A tryptophan lies on one strand of this binding site, among hydrophobic side chains and neighbouring loops. The target is a cyclophilin-like domain-containing protein from Collinsella, possibly just one domain of it, and the binder is a nanobody. Nothing here was measured: every structure and outcome was computed.

Target sequence: MDTVRITVAMDGCAVAGELNDTLPAHALARLLPLDLTFIGTGIALCAPLPVELPWDDAPIHCGWRDGDINYSVQGRWLAVLCGDEENSGRYGGQCTIGHIEGSLERLGRLTGAHAARIVRASGSAMADEGAQREATA

Starting nanobody: EVQLVESGGGLVQPGGSLRLSCAASGGTFSTDIMGWFRQAPGKEREFVAAIVAIWGLTAYADSVKGRFTISADNSKNTAYLQMNSLKPEDTAVYYCAKFKGNNADDWGQGTLVTVSS

The predicted pose of the binder on its target:
């Protein structure tokens, strides 16, 4: 309804995440499942999307918090941010569309090109009362 | 819209160096994720290196780390691949491309690199 839980799987590593209630986050959710290639740079895993996501007039920002899932509005790519948040203010052109809920350590070590699949997480908690507060692991 | 042209390939002895260029026309790649790929005879095209051009962040295949360096000069609309300590296993046609979706797209015509004594 408002947010969508996801799994990002690459090279035997799978992490949970949650897309937020923004226009580009909803648009991404409607495209799932997606096969993507993530380019791991040490501080960000970046994956070009096959289509542009719509986004509202909300301000584009610089910087990130580690764990953010951001969309580059100019470049049409997703970034999973996994390091160097203290110096991230130099990197702009982003809007935040979600957050990783799993460990960032393995993500930061995935350098090079990695085939990946993003899917909606299982809906086992979908009808559960209190789902907005937390999801069972 | 963007056309990519690779150049700089040639014949080189093992241990030698070459610098490949990828010039873009009809647009810019400064907001793109650009990559180099290679295809040896009878083999599948494989990833070599990538750059997130606007951020200057880079990634490499394990087989080329420490030997190859990708860079971009956004003012010249050109990406480069500096290849050092070349081995016969690096013999291939090298392609530059813009990454899209689950693979790269908008391939150039390629430039042949032959590493042979």
């Amino acid at each position: 309804m408002d947010t969508v839980r996801i799994t990002v799987a690459m090279d035997g590593c799978a992490v949970a995440g949650e897309l937020n209630d923004t226009l580009p986050a909803h648009a991404l959710a409607r495209l799932l499942p997606l096969d993507l290639t993530f380019i791991g740079t040490g501080i960000a895993l970046c994956a070009p999307l096959p289509v542009e996501l719509p986004w509202d007039d909300a301000p584009i920002h610089c910087g990130w918090r580690d764990g953010d899932i951001n969309y580059s509005v100019q470049g049409r790519w997703l970034a999973v941010l996994c390091g160097d948040e203290e110096n991230s203010g130099r990197y702009g052109g982003q809007c935040t569309i979600g957050h990783i809920e799993g460990s960032l350590e393995r993500l930061g070590r995935l350098t090079g090109a990695h085939a990946a699949r993003i899917v909606r997480a299982s809906g086992s908690a979908m009808a559960d009362e209190g789902a907005q507060r937390e999801a069972t692991a | 819209e963007v056309q990519l042209v690779e150049s700089g390939g040639g014949l080189v002895q093992p241990g030698g160096s070459l610098r490949l260029s990828c010039a873009a026309s009809g647009g810019t790649f400064s907001t793109d994720i650009m990559g180099w790929f290679r295809q040896a005879p009878g083999k599948e095209r494989e990833f070599v290196a990538a750059i997130v051009a606007i951020w200057g962040l880079t990634a490499y295949a394990d087989s080329v780390k420490g030997r190859f360096t990708i860079s971009a000069d956004n003012s010249k609309n050109t990406a480069y691949l500096q290849m050092n300590s070349l081995k016969p296993e690096d013999t291939a046609v090298y392609y530059c491309a813009k990454f899209k979706g689950n693979n790269a797209d908008d391939w150039g015509q390629g430039t042949l690199v032959t590493v042979s004594s």

Numbering runs sequentially along each chain, without an antibody scheme. The tryptophan is target Trp77, which initially met binder Thr31 and Ile33 from the CDR1 loop, and Val52 and Trp55 from CDR2. Binder CDR3 lay along target Asp35 and Thr37. Each variant was made from the running best, initially the starting nanobody, and compared with it.

## Methionine at 55

The edit p.Trp55Met replaced a CDR2 ring that packed against target Cys46, Trp64, Trp77, Ala79, Tyr91 and Gln94. The prediction was a worse binder, and the edit was dropped. Methionine kept only Trp64, Trp77 and Tyr91, suggesting that a flexible chain filled this aromatic pocket less well than a flat ring.

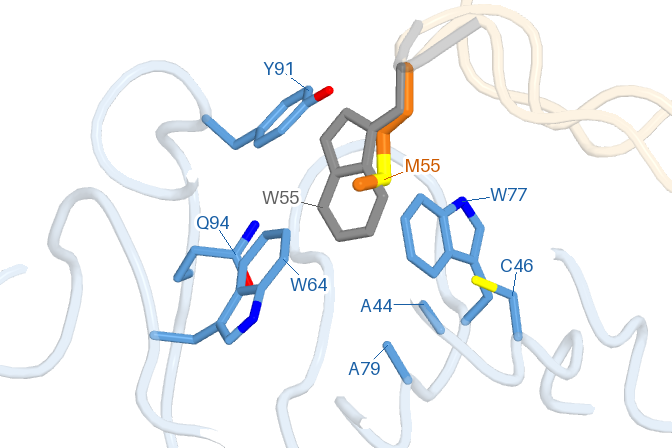
The edit p.Trp55Met near target Trp64, Trp77 and Tyr91, with the old side chain gray, the new one orange and target residues blue. In every panel, a dashed line is a polar contact in that particular model; a bond that most other predictions lack is treated as absent in the text.

## Positions 52, 57, 58 and 101

This variant combined p.Val52Ala, p.Leu57Trp, p.Thr58Gln and p.Gly101Asn. In CDR2, Val52 had touched target Cys46 and Trp77, Leu57 had packed against Thr41 and Ile43, and Thr58 had grazed Gly40 and Thr41. In CDR3, Gly101 had shared a backbone hydrogen bond with target Thr37. Predicted binding worsened greatly, and the set was discarded. No reliable pose emerged, and no single edit could be blamed.

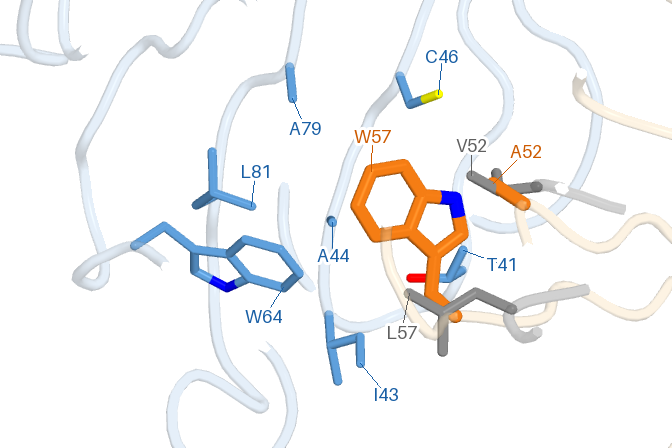
The edits p.Leu57Trp and p.Val52Ala near target Thr41, Ile43 and Cys46.

## Phenylalanine at 54

The edit p.Ile54Phe enlarged a CDR2 residue that only brushed target Gln74 and Trp77. The variant was predicted to bind about as well as the running best and was not kept. The ring packed against Gln74 while binder Ala59 lost target Gly112, perhaps an even trade.

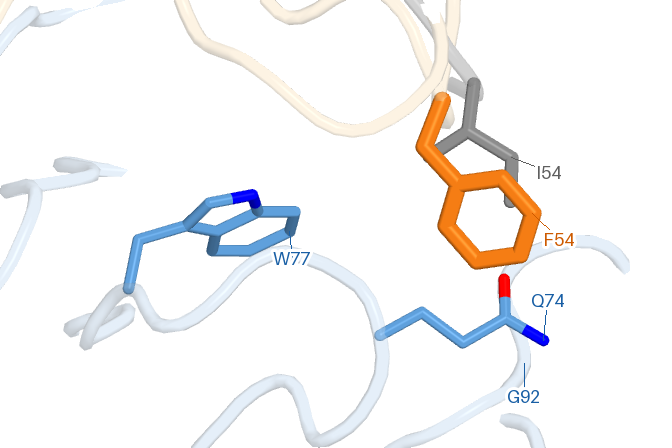
The edit p.Ile54Phe near target Gln74 and Trp77.

## Glutamine at 59

The edit p.Ala59Gln lengthened a CDR2 residue resting on target Gly112. It was expected to make binding far weaker and was rejected. Glutamine touched target Thr41 and Thr111 and hydrogen-bonded to the Thr41 backbone, while binder Ile54 gained Gln74. However, binder Thr31 lost target Gln74, and framework Phe47 lost target Ala113. The longer side chain may have shifted the nanobody at a cost its new bond could not repay.

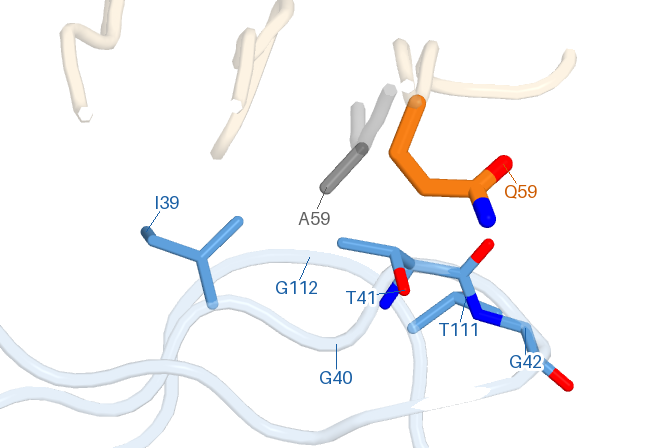
The edit p.Ala59Gln near target Thr41, Thr111 and Gly112.

## Arginine at 55

The edit p.Trp55Arg replaced the ring lying among target Trp64, Trp77 and Tyr91. Contact with the target was predicted to weaken sharply, so tryptophan stayed. The complex could not be modelled confidently. A flexible, charged side chain probably suited this largely nonpolar pocket poorly.

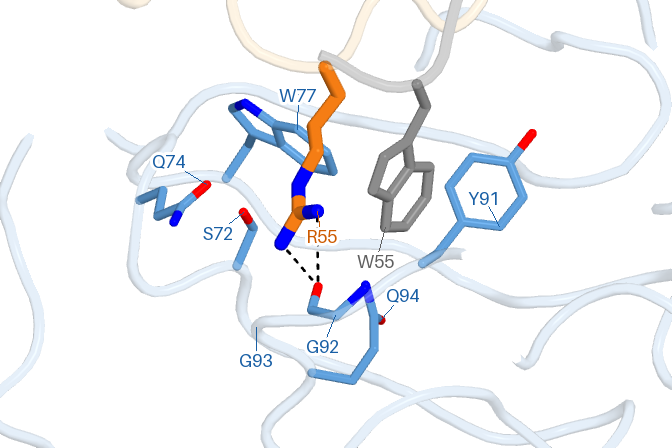
The edit p.Trp55Arg near target Trp77, Tyr91 and Gln94.

## Positions 55, 59, 99 and 102

Here p.Trp55Ile, p.Ala59His, p.Phe99Val and p.Asn102Gly came together. Trp55 had occupied the aromatic pocket, and Ala59 had met target Gly112. In CDR3, Phe99 had covered target Thr37, Ile39 and Pro48, while Asn102 had touched Asp35 and made a backbone hydrogen bond to Thr37. The prediction was a much worse binder, and nothing was retained. No dependable pose was found. Removing both aromatic rings was a plausible but unisolated cause.

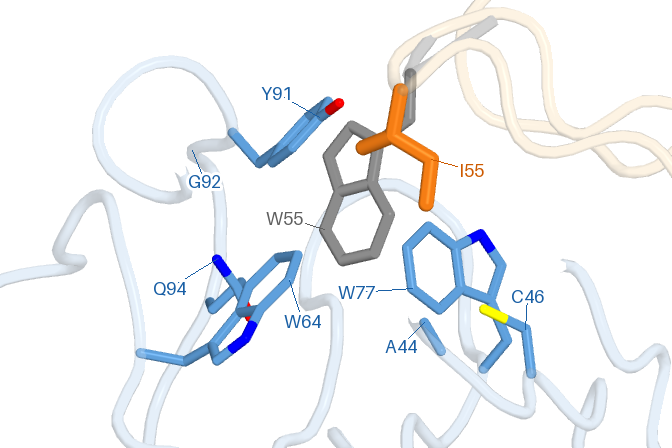
The edit p.Trp55Ile, overlaid on the earlier design's pose, near target Trp64, Trp77 and Tyr91.

## Methionine at 102

The edit p.Asn102Met replaced the CDR3 residue that touched target Asp35 and bonded to Thr37. Predicted binding improved, and the variant became the running best. Methionine only grazed Thr37, but binder Phe47 and Ala59 both gained target Ile39. The benefit may therefore have come from a reseating of the nanobody.

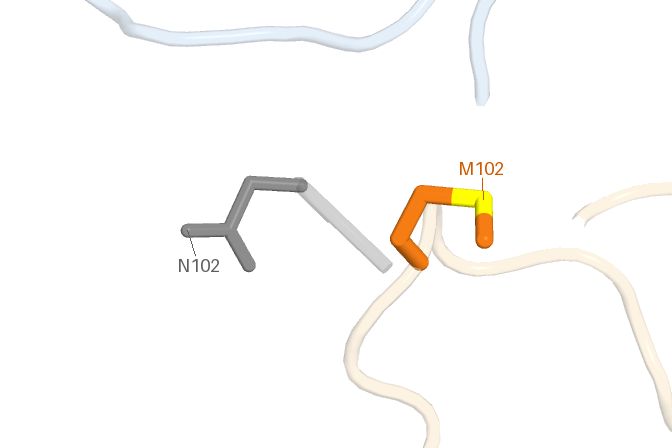
The edit p.Asn102Met, with the earlier binder overlaid on the variant's pose and no target residue close enough to draw.

## Positions 53, 54, 102 and 104

This variant combined p.Ala53Ile and p.Ile54Leu in CDR2 with p.Met102Asn and p.Ala104Gly in CDR3. Ala53 and Ala104 had lacked steady contacts, Ile54 now packed against target Trp77, and Met102 skimmed Thr37. It was predicted to be a better binder than the running best, and all four edits were carried forward.

Ile53 and Gly104 made no steady contact, and Leu54 brushed target Ser72, Gln74 and Trp77. The restored Asn102 touched target Pro50, and binder Trp55 regained target Ala79. Binder Phe47 and Ala59 lost target Ile39, and binder Thr31 lost its backbone hydrogen bond to Trp77. These mixed changes neither explained the gain nor singled out an edit.

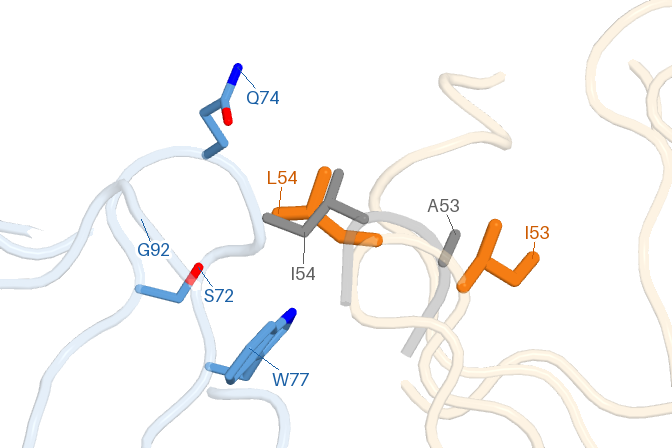
The edits p.Ile54Leu and p.Ala53Ile near target Ser72, Gln74 and Trp77.

## Tyrosine at 105

The edit p.Asp105Tyr changed a CDR3 residue with no steady target contact. It was expected to make binding tighter and entered the running best. Tyrosine lightly touched target Thr37, and binder Thr31 recovered its bond to target Trp77. So little direct contact suggested an indirect effect, perhaps through loop shape or the loss of a negative charge.

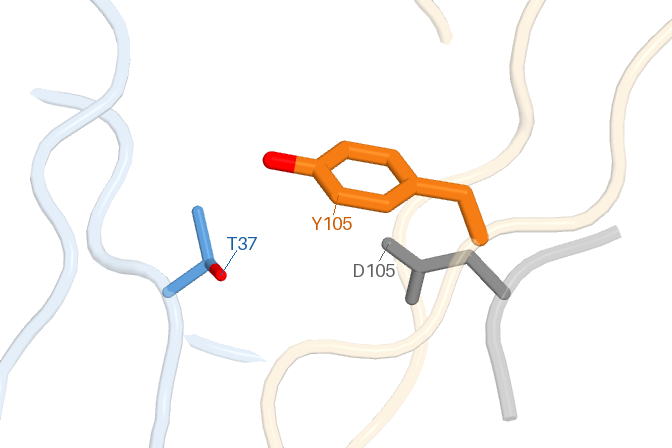
The edit p.Asp105Tyr near target Thr37.

## Positions 33, 54, 101 and 102

The edits were p.Ile33Ser, p.Leu54Tyr, p.Gly101Phe and p.Asn102Lys. Ile33 had packed against target Ile39, Cys46, Pro48 and Trp77, and Leu54 against Trp77. Gly101 had skimmed target Asp35 and Pro48 through Pro50, while Asn102 had touched Pro50 and shared a backbone hydrogen bond with Asp35. Contact was predicted to weaken greatly, and the set was dropped.

Ser33 merely grazed target Ile39, and Lys102 grazed Asp35. Tyr54 met target Gln74 and Trp77, and Phe101 met Pro50. Binder Val52 and Asn103 gained contacts, but Thr31 lost its bond to target Trp77, and Phe99 lost target Pro48. A small polar residue at 33 may have left the hydrophobic patch uncovered, although the other edits could have contributed.

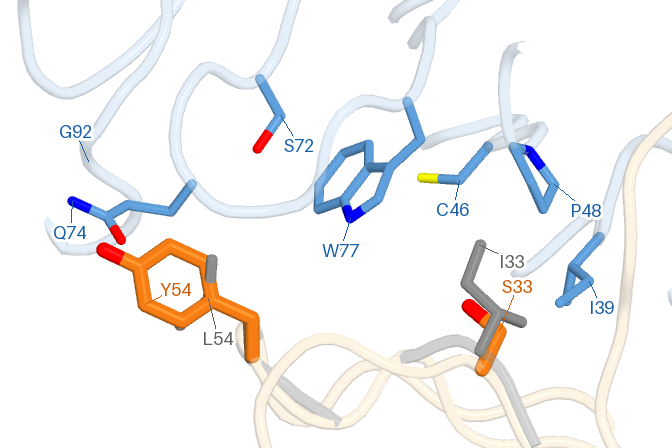
The edits p.Ile33Ser and p.Leu54Tyr near target Ile39, Cys46, Pro48 and Trp77.

## Tryptophan at 99

The edit p.Phe99Trp enlarged the CDR3 ring covering target Thr37, Ile39, Pro48 and Ala113. It was predicted to be a neutral change and was not adopted. Tryptophan lost Ala113, kept the rest and hydrogen-bonded to the backbone of target Phe38. Binder Phe47 and Ala59 gained target Ile39, and Tyr105 settled onto Thr37. Either ring apparently sufficed, with the extra contacts bringing no clear benefit.

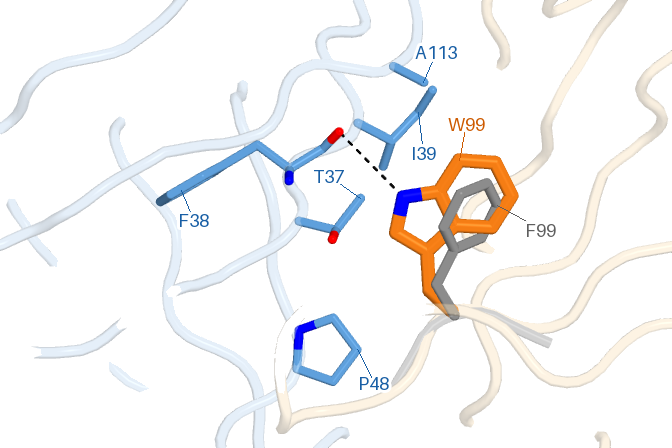
The edit p.Phe99Trp near target Thr37, Phe38, Ile39 and Pro48.

## Positions 31, 33, 52 and 55

This variant joined p.Thr31Leu, p.Ile33Val, p.Val52Ser and p.Trp55Phe. All four original residues had met target Trp77. Thr31 had also touched target Gln74 and Gly75, and the others had shared Cys46. Predicted binding worsened sharply, and the variant was discarded. No trustworthy pose remained, possibly because so much packing around Trp77 was disturbed at once.

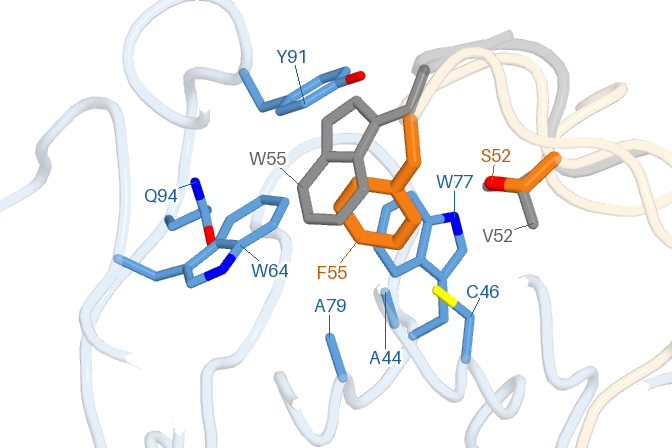
The edits p.Trp55Phe and p.Val52Ser, overlaid on the earlier design's pose, near target Cys46, Trp64 and Trp77.

## Phenylalanine at 55

Made alone, p.Trp55Phe shrank the ring that reached target Cys46, Trp64, Trp77, Ala79, Tyr91 and Gln94. The variant was predicted to bind about as well as the running best, which stayed unchanged. Phenylalanine kept Trp77, Tyr91 and Gln94, while binder Thr31 lost its hydrogen bond. Set beside methionine and arginine, this suggested that an aromatic ring mattered more than full tryptophan size. It also showed that this edit alone did not account for the preceding result.

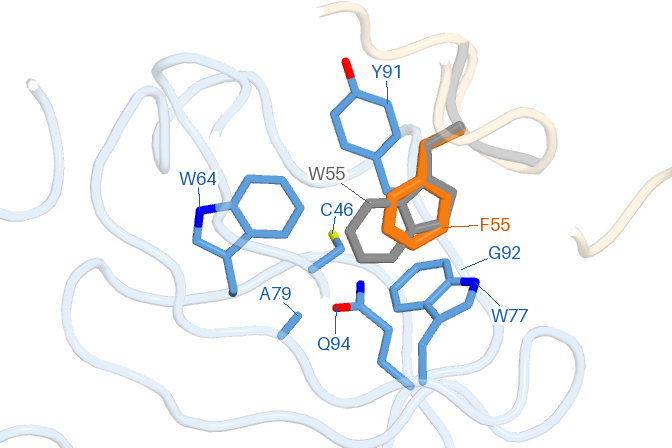
The edit p.Trp55Phe near target Trp77, Tyr91 and Gln94.

## Glycine at 102

The edit p.Asn102Gly trimmed a residue that touched target Pro50 and bonded to the Asp35 backbone. It was expected to make little difference to binding and was not kept. The Pro50 contact disappeared, and binder Ala50 lost target Ile39. The hydrogen bond survived, presumably because it needed no side chain.

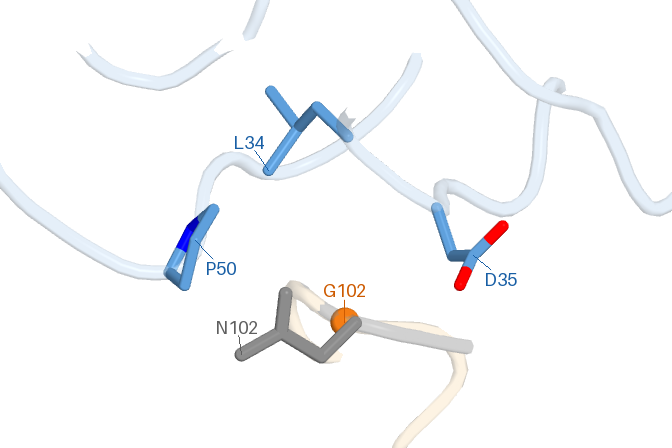
The edit p.Asn102Gly near target Leu34, Asp35 and Pro50.

## Leucine at 33

The edit p.Ile33Leu moved the branch of a CDR1 side chain lying against target Ile39, Cys46, Pro48 and Trp77. Contact was predicted to persist essentially unchanged, and isoleucine stayed. Leucine met the same residues, suggesting that the patch accepted either shape at this size.

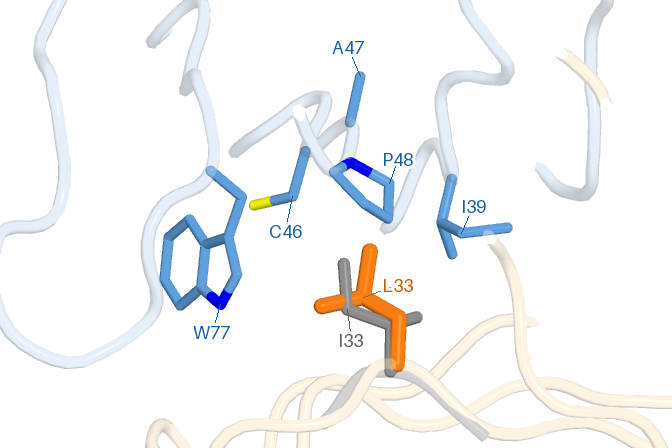
The edit p.Ile33Leu near target Ile39, Cys46, Pro48 and Trp77.

## What the target wanted

The best design overall carried p.Ala53Ile, p.Ile54Leu, p.Ala104Gly and p.Asp105Tyr, with asparagine restored at 102. It was predicted to bind far better than the start, through a confidently modelled interface.

Final nanobody: EVQLVESGGGLVQPGGSLRLSCAASGGTFSTDIMGWFRQAPGKEREFVAAIVILWGLTAYADSVKGRFTISADNSKNTAYLQMNSLKPEDTAVYYCAKFKGNNGYDWGQGTLVTVSS

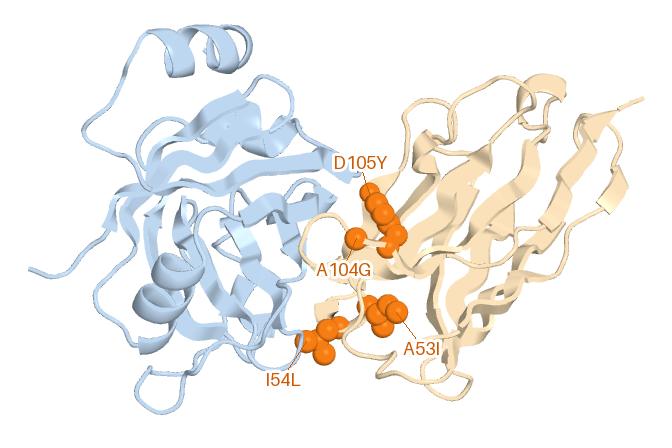
The whole final complex, with the target pale blue, the binder pale orange and side chains that differ from the start as orange spheres.

The predictions favored nonpolar cover around target Trp77, Cys46, Ile39 and Pro48. On the binder, that meant tryptophan or phenylalanine at 55 and 99, and isoleucine or leucine at 33. Binder Thr31, Val52 and Leu54 also met Trp77, while Phe47, Ala50 and Leu57 extended the packing, although their individual importance was not isolated.

Along target Asp35 to Thr37, the favored design offered hydrogen bonds from binder Asn102 and Asn103. Position 102 needed no particular side chain, and tyrosine was preferred to aspartate at 105.

The predictions argued against methionine or arginine at 55, glutamine in place of the small Ala59, and changing several well-packed residues together. An added hydrogen bond did not by itself improve predicted binding.